# Mutations at a Heavy- and Light-Chain Interface with Ribonuclease P Protein Component

A phenylalanine set the character of this site: a broad aromatic side chain on a helix of the target, with charged residues nearby. The target was the ribonuclease P protein component from the Terrabacteria group, part of the enzyme that trims the leading ends of precursor tRNAs. The binder was an antibody Fv, one heavy and one light variable domain. All structures here were modelled and all binding outcomes were inferred from those models; nothing was measured.

Target sequence: MRRVVKREHRILKNEQFQNIIKNGKLTKTPLCYGYFAPNELETLRVGVAVSKKIGNAVTRNKIKRQIKAIVRPYIKTHTGDFIIVAKKEINNSSFGDLVDAIAKIFDSNGD

Starting design, heavy and light: VH: EVQLQQSGPVLVKPGASVKISCKASGYTFTNHPMHWVRQSNGKSLEWIGRIDASDGQASYKHNFKDKASLTVDKSSSTAYMELHSLTSEDSAVYYCARASGRYWGQGTTLTVSS VL: QAVVTQESALTTSPGETVTLTCRSSTGAITEDDLVNWVQEKPDHLFTGLIAGTFYRDPGVPARFSGSLIGDKAALTITGAQTEDEAIYFCALLLRLYWVFGGGTKLTVL

Modelled complex:
Amino acid sequence: MRRVVKREHRILKNEQFQNIIKNGKLTKTPLCYGYFAPNELETLRVGVAVSKKIGNAVTRNKIKRQIKAIVRPYIKTHTGDFIIVAKKEINNSSFGDLVDAIAKIFDSNGD
Amino acid sequence: EVQLQQSGPVLVKPGASVKISCKASGYTFTNHPMHWVRQSNGKSLEWIGRIDASDGQASYKHNFKDKASLTVDKSSSTAYMELHSLTSEDSAVYYCARASGRYWGQGTTLTVSS
Amino acid sequence: QAVVTQESALTTSPGETVTLTCRSSTGAITEDDLVNWVQEKPDHLFTGLIAGTFYRDPGVPARFSGSLIGDKAALTITGAQTEDEAIYFCALLLRLYWVFGGGTKLTVL
């Protein structure tokens, strides 16, 4: 089963990514970093970064899909720009651990 | 191996308070929040709340905000739930759980009897 | 307030395929929702099976799978075994809290 975040809810430009990482509010979790900046769109936009150090393309795409699936419920309740950056520890985690980590990022911001 | 070891059964009178413990081992305690759930009548499960083990911030289901208080002790890797103003309707088995319900403690039976 | 409904009891036989369902009173369960499945065996032994509707937890036998069927979440046991006799709960993970179903008692004869 494939879960997707529609184009209007994705951060598509590298300069937007870099600006949010540089200037946004950081939330640290054991499995990922969350960067948050408010936006004027009154919508939720999410970018997901998984570096090549995390694994091969198959592994990185799996992690991206899992993060996007966990984020989809927040589209109804949150606004702003979020960047979620995977940490290497994600490779030794369960989906439930990732749900808990991402909840911390969204409980802190954008509500 | 992840283990969640809870304190033993408790029998108390209405109006009392109790504190249930959940000692964690097999992982870095501060890296993962702890959830609390109760089971009434051997059937119904209710989520009570969660606590961030790193900073002690807790969130509660609305109907438990005045019933439960969640805390952690990082030095002993132990999560606690204090339950207040107990009535017979609070008699249940109480569980701690991690990873959105992947790992569960063995449960703590609470009996509130006059 | 969301109410999550499950079959109260189901009976199957070893080797058969059985499907348990999980329905929400607030509307269809879709890919925008997260549903967990947990197993309760005697003496309050709870373990997680499926997280996030589809994802089997590590160590869970491959005969367990999670899916969406119509407007419900489903747990399917393909080739049930006698040790699968248990109570199965689904939980709908909402932003602020979890809502559990009433549990399905699965008997394997």

Residues were numbered sequentially along each chain, not by an antibody scheme. The phenylalanine was target F95, and light L34, A51 and Y55 packed against it. The heavy chain covered a more acidic stretch: R98 formed a salt bridge with target D97, H35 hydrogen-bonded to target D100, and D52 paired with target K104. Light D32 formed a salt bridge with target R72. The starting design served as the first current lead.

## Trial 1: light T30->Y + light A51->Y

Light T30, in CDR-L1, had no steady contact with the target. Light A51, a framework residue beside CDR-L2, packed on target F95. The flag for predicted affinity read down, by a large margin, and the current lead was kept. In the model, Y30 packed on target M1 and R3, Y51 still covered F95, and light D32 gained a salt bridge with R3. These added contacts did not explain the fall, and the trial could not separate the two tyrosines.

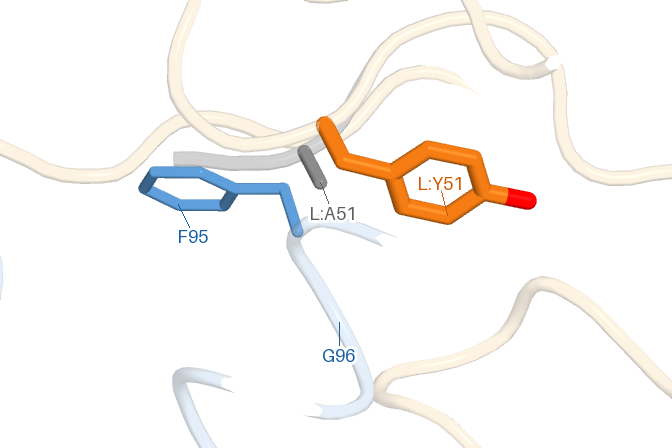
Close-up of light A51->Y near target F95 and G96, with the old side chain in gray, the new one in orange and the target's residues in blue. In every panel, a dashed line is a polar contact in that particular model; the description keeps to bonds found in a majority of the models.

## Trial 2: light E31->D + light R95->K

Light E31, in CDR-L1, packed on target M1, and its backbone hydrogen-bonded to target R3. Light R95, in CDR-L3, packed on target T77. In silico, the variant's affinity was about on par with the current lead, which stayed in place. D31 packed on target R2 and its side chain hydrogen-bonded to the backbone of R3, while K95 sat only loosely near Y74 and T77. Both mutations preserved charge, which probably accounts for the small effect.

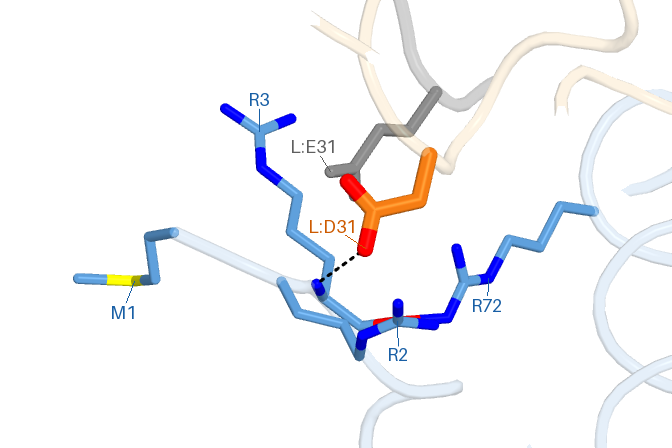
Close-up of light E31->D with target M1, R2, R3 and R72.

## Trial 3: heavy N31->S + heavy R50->E

Heavy N31, in CDR-H1, packed on target P30. Heavy R50, in CDR-H2, lay loosely near target A103 and D107. The pair was expected to weaken binding, so the current lead was retained. S31 kept its contact with P30, but E50 put a negative charge close to D107. Heavy S100 also lost its contacts with target G96 and its side-chain hydrogen bond to D100. Repulsion between E50 and D107 is a likely contributor.

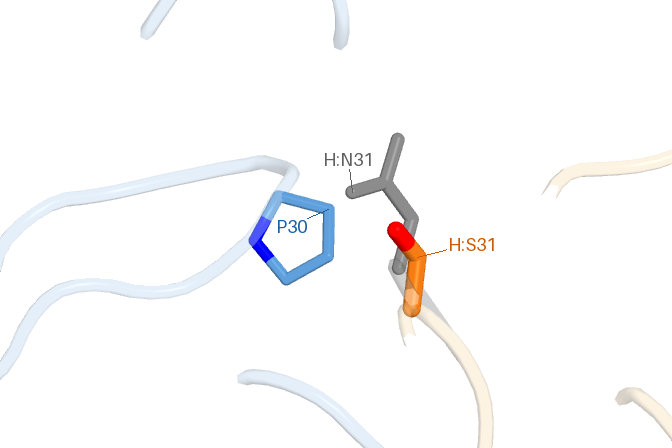
Close-up of heavy N31->S with target P30.

## Trial 4: heavy R50->K + heavy D52->S + light G52->L

Heavy R50 was again the residue near target A103 and D107. Heavy D52, also in CDR-H2, formed the salt bridge with target K104. Light G52, in CDR-L2, hydrogen-bonded to target R3 through its backbone. With these mutations made, recognition of the target was predicted to deteriorate severely, and the current lead stood. The complex could not be placed reliably, so there were no new contacts to interpret. One plausible factor is that serine lacks the negative charge that had paired with K104.

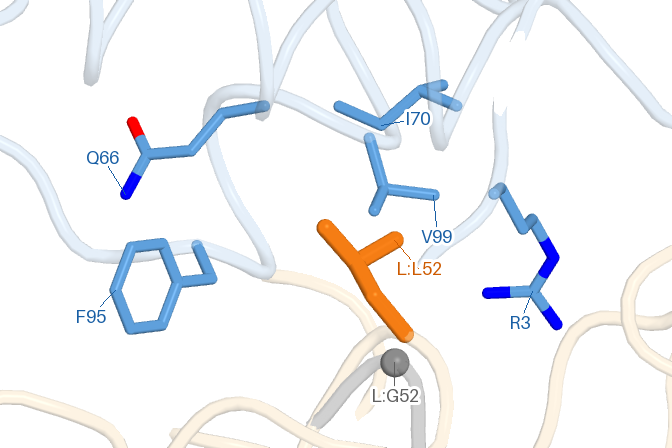
Close-up of light G52->L with target R3, Q66, I70, F95 and V99.

## Trial 5: light Y55->W + light L93->F

Light Y55, in CDR-L2, packed on target F95. Light L93, in CDR-L3, made only slight contact with target V99. The predicted change in binding was an increase, and this variant became the current lead. W55 packed on target Q66 and A69 as well as F95, and F93 packed on P73 and Y74. Heavy S100 lost its contacts with G96, evidently without cancelling the predicted gain. The larger aromatic surfaces probably suited this largely nonpolar patch, though the two mutations were not tested apart.

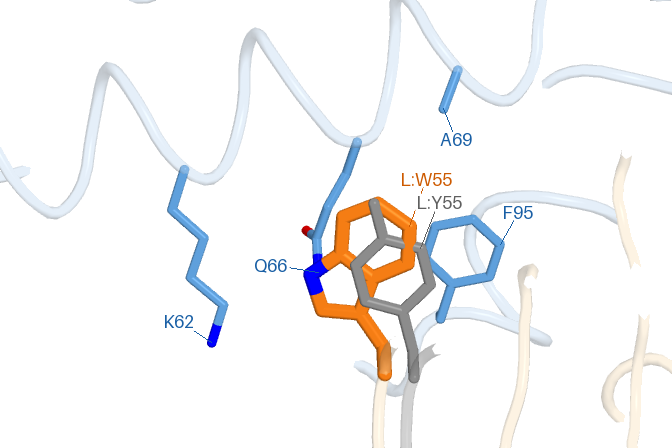
Close-up of light Y55->W with target K62, Q66, A69 and F95.

## Trial 6: heavy P33->Y + heavy A99->S

Heavy P33, in CDR-H1, packed on target D100. Heavy A99, in CDR-H3, packed on target G96 and D97, and its backbone hydrogen-bonded to D100. Within the binder, the paired change was predicted to increase affinity for the target, and it was carried forward as the current lead. Y33 packed on K104 as well as D100, and the side chain of S99 hydrogen-bonded to D97. A likely reason is that serine offered D97 a polar partner that alanine could not, but Y33 may have contributed too.

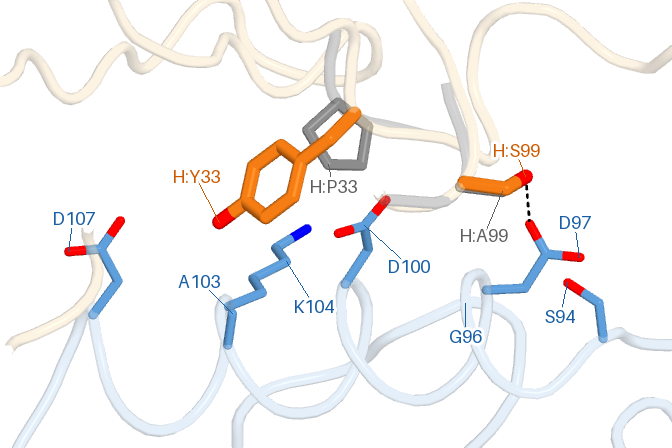
Close-up of heavy P33->Y and heavy A99->S with target S94, G96, D97, D100, A103, K104 and D107.

## Trial 7: heavy S99->E + light A51->L

Heavy S99 hydrogen-bonded to target D97, and light A51 packed on target F95. The affinity flag was down in the prediction, and the current lead did not change. E99 hydrogen-bonded to target S94 and packed on G96 and D97, but it also brought a negative charge close to D97. L51 still packed on F95. Repulsion between E99 and D97 probably outweighed the added contacts, although L51 was not tested alone.

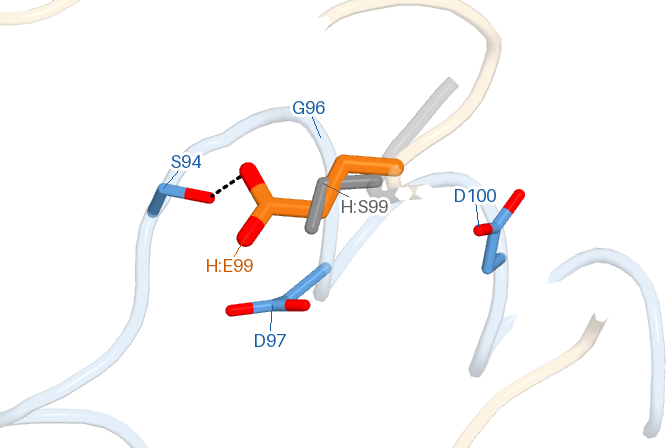
Close-up of heavy S99->E with target S94, G96, D97 and D100.

## Trial 8: heavy N31->S + heavy S59->E

Heavy N31 packed on target P30. Heavy S59, in CDR-H2, hydrogen-bonded to target D107. In silico, affinity declined relative to the current lead, which was kept. S31 held its place on P30, while E59 lay near D107 with the same charge. Heavy R50 lost a salt bridge with D107, and the backbone hydrogen bond from heavy S100 to D100 disappeared. The clash of charge at D107 is the likeliest cause.

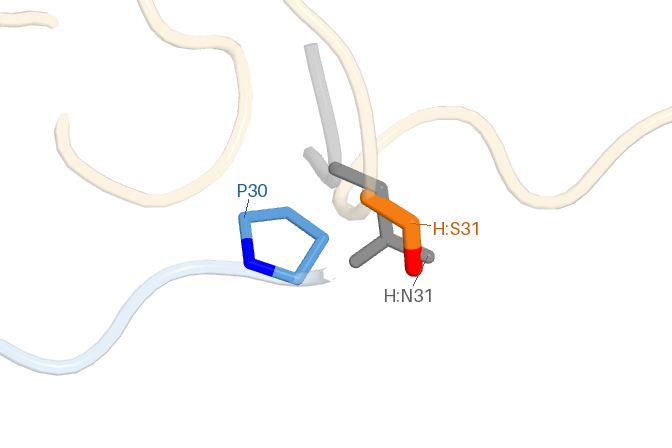
Close-up of heavy N31->S with target P30.

## Trial 9: heavy D52->S + light G52->N

Heavy D52 packed on target K104 and formed a salt bridge with it. Light G52 made slight contact with target F95. The combination was expected to weaken binding greatly, and the current lead was unchanged. The binder shifted on the target: S52 was left only near P30, N52 packed on F95, and heavy R50 moved from D107 to D100. Loss of the charge partner for K104 may have helped destabilize the original placement, but N52 could also have played a part.

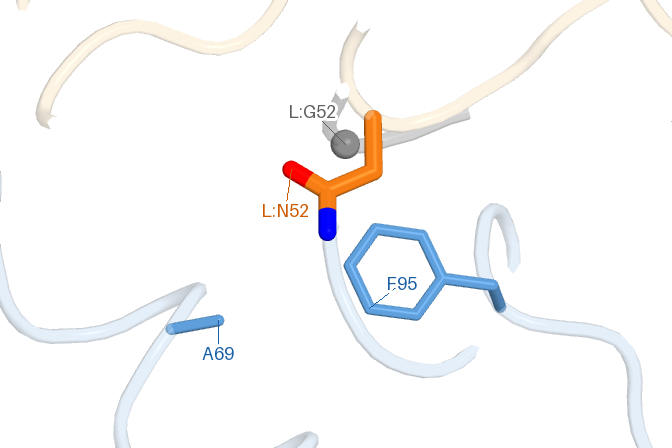
Close-up of light G52->N with target A69 and F95.

## Trial 10: heavy Y33->L + heavy Q57->R + light R95->P

Heavy Y33 packed on target D100 and K104. Heavy Q57, in CDR-H2, had no steady contact, and light R95 packed on target T77. With all three mutations made, recognition of the target was predicted to improve, and the variant became the current lead. L33 kept both of its predecessor's contacts, R57 came loosely near D107 and S108, and P95 packed on P73 and Y74. Nonpolar P95 probably suited that surface better than a charged arginine, but the gain could not be divided among the three.

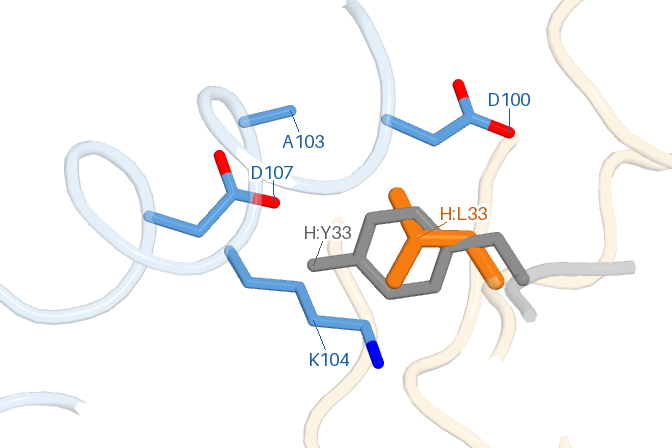
Close-up of heavy Y33->L with target D100, A103, K104 and D107.

## Trial 11: heavy S99->K + light G52->V

The side chain of heavy S99 hydrogen-bonded to target D97, and its backbone did so to D100. Light G52 again only grazed target F95. The predicted change in binding was a large decrease, so the current lead remained. No dependable placement emerged, and therefore no new contacts. Charge alone does not explain the result, since lysine is opposite in charge to D97.

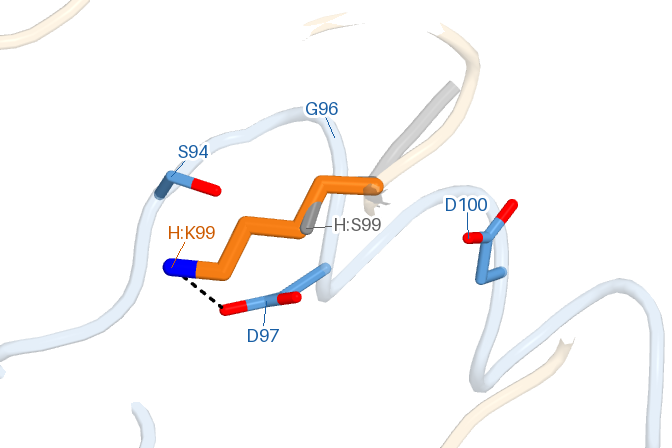
Close-up of heavy S99->K with target S94, G96, D97 and D100.

## Trial 12: heavy L33->V + heavy S99->F + light F54->Y

Heavy L33 packed on target D100 and K104, and heavy S99 hydrogen-bonded to D97 and, through its backbone, to D100. Light F54, in CDR-L2, had no steady contact. Within the binder, the triple change was predicted to decrease affinity for the target, and the current lead was retained. V33 kept D100 but lost K104, while neither F99 nor Y54 made steady contact. Heavy R98 also lost its salt bridge with D97. Phenylalanine's side chain cannot hydrogen-bond to D97 as serine's did, a probable part of the loss.

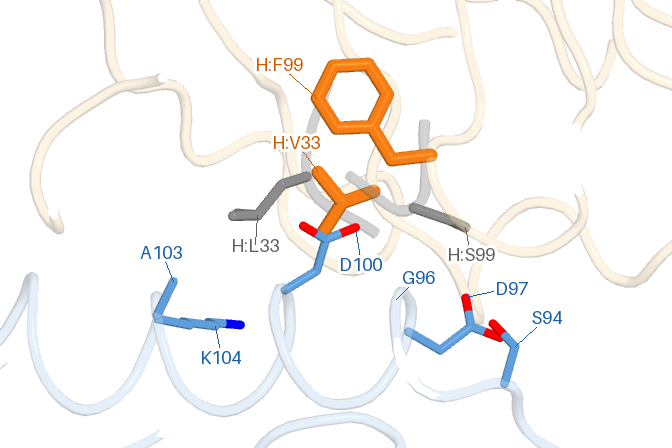
Close-up of heavy L33->V and heavy S99->F with target S94, G96, D97, D100, A103 and K104.

## Trial 13: heavy S59->R + light G52->K + light D57->N

Heavy S59 now lay loosely near target D107, light G52 near F95, and light D57, in CDR-L2, near S94. The flag for predicted affinity was down, again by a wide margin, and the current lead stayed. R59 formed salt bridges with target D107 and D111, and K52 packed on F95, but N57 had no steady contact. Elsewhere, light L34 lost A69, light P58 lost S94 and light F93 lost P73. Those lost light-chain contacts may have outweighed the new salt bridges; which mutation caused them is unclear.

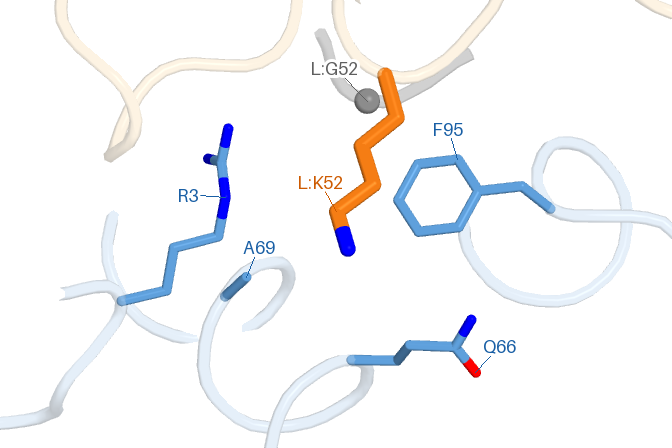
Close-up of light G52->K with target R3, Q66, A69 and F95.

## Trial 14: heavy N31->Y + heavy S99->G

Heavy N31 packed on target P30, and its backbone hydrogen-bonded to K104. Heavy S99 held D97 with its side chain and D100 with its backbone. In silico, affinity fell below that of the current lead, which was kept. Y31 still packed on P30 but without the bond to K104. G99 preserved the backbone bond to D100, yet had no side chain to reach D97. Losing that polar contact is a likely factor, alongside the change at N31.

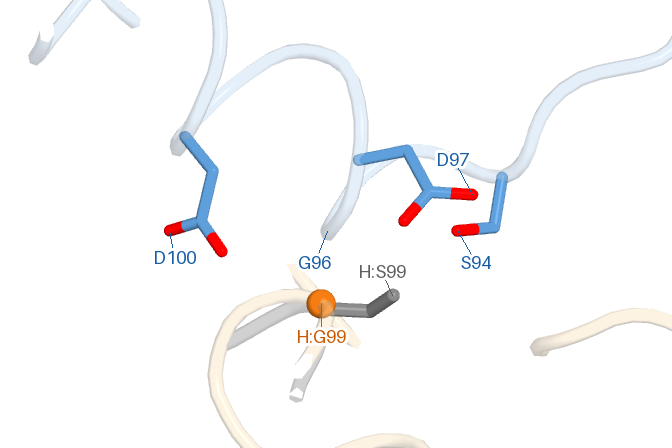
Close-up of heavy S99->G with target S94, G96, D97 and D100.

## Trial 15: heavy D52->S + light L34->I

Heavy D52 packed on and formed a salt bridge with target K104. Light L34, in CDR-L1, packed on target A69, I70 and F95. The pair was expected to weaken binding, and the current lead held. S52 still packed on K104 and hydrogen-bonded to it, but I34 touched I70 and P73 and no longer A69 or F95. A neutral serine cannot replace the salt bridge, which probably contributed, as may the poorer coverage of F95.

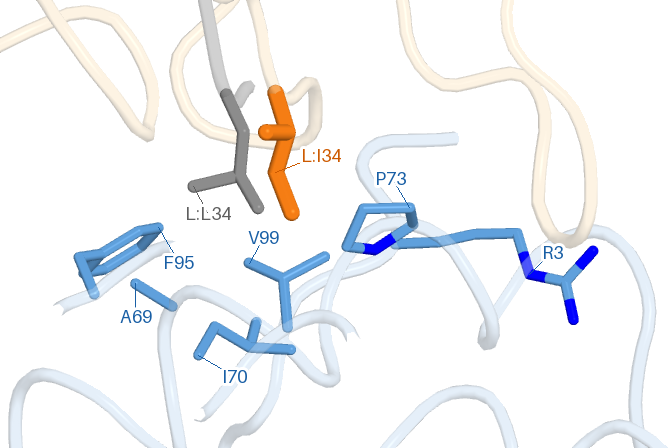
Close-up of light L34->I with target R3, A69, I70, P73, F95 and V99.

## Final design

The best design overall was the variant from Trial 10, which also carried the mutations adopted in Trials 5 and 6. Its predicted affinity was far better than that of the starting design.

Final design, heavy and light: VH: EVQLQQSGPVLVKPGASVKISCKASGYTFTNHLMHWVRQSNGKSLEWIGRIDASDGRASYKHNFKDKASLTVDKSSSTAYMELHSLTSEDSAVYYCARSSGRYWGQGTTLTVSS VL: QAVVTQESALTTSPGETVTLTCRSSTGAITEDDLVNWVQEKPDHLFTGLIAGTFWRDPGVPARFSGSLIGDKAALTITGAQTEDEAIYFCALFLPLYWVFGGGTKLTVL

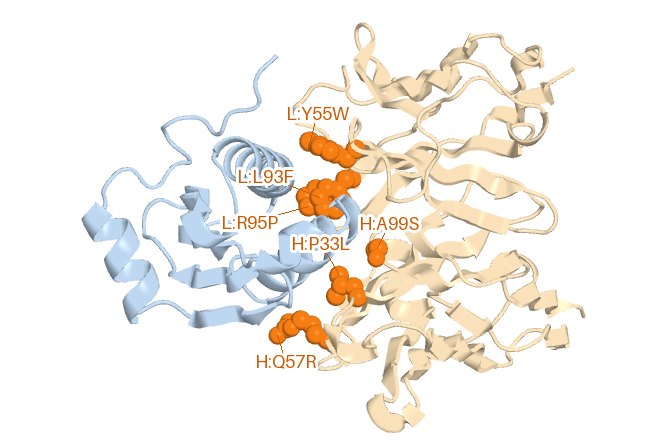
The whole final complex, with the target in pale blue, the binder in pale orange and the side chains that differ from the start as orange spheres.

## What this target wants from a binder

The predictions favored a binder with two distinct halves. On the light chain, nonpolar side chains should cover target F95 and its neighbors: W55 on F95 and Q66, L34 on A69, I70 and F95, and F93 and P95 on P73 and Y74. Light A51 and G52 are best left small. Every larger residue tried at either position came in a weaker variant, even when it touched F95, although always with other mutations.

On the heavy chain, charges should oppose those of the target. D52 suits K104, and all three variants with serine there were predicted to be weaker, though none tested it alone. R50 and R98 suit D107 and D97. Glutamate at heavy 50, 59 or 99 set like charges together and is best avoided. Extra positive charge was no sure remedy either, as R59 and K99 both appeared in much weaker variants.

Heavy 99 favors a small polar serine: glutamate, lysine, phenylalanine and glycine all accompanied losses. Heavy 33 favors a side chain that packs on both D100 and K104, as leucine did. Heavy N31 is a cautious choice to keep, since its replacements held P30 but were never tested alone. Heavy H35 and light D32, which bind D100 and R72, were never varied, so their importance rests on modelled contacts only.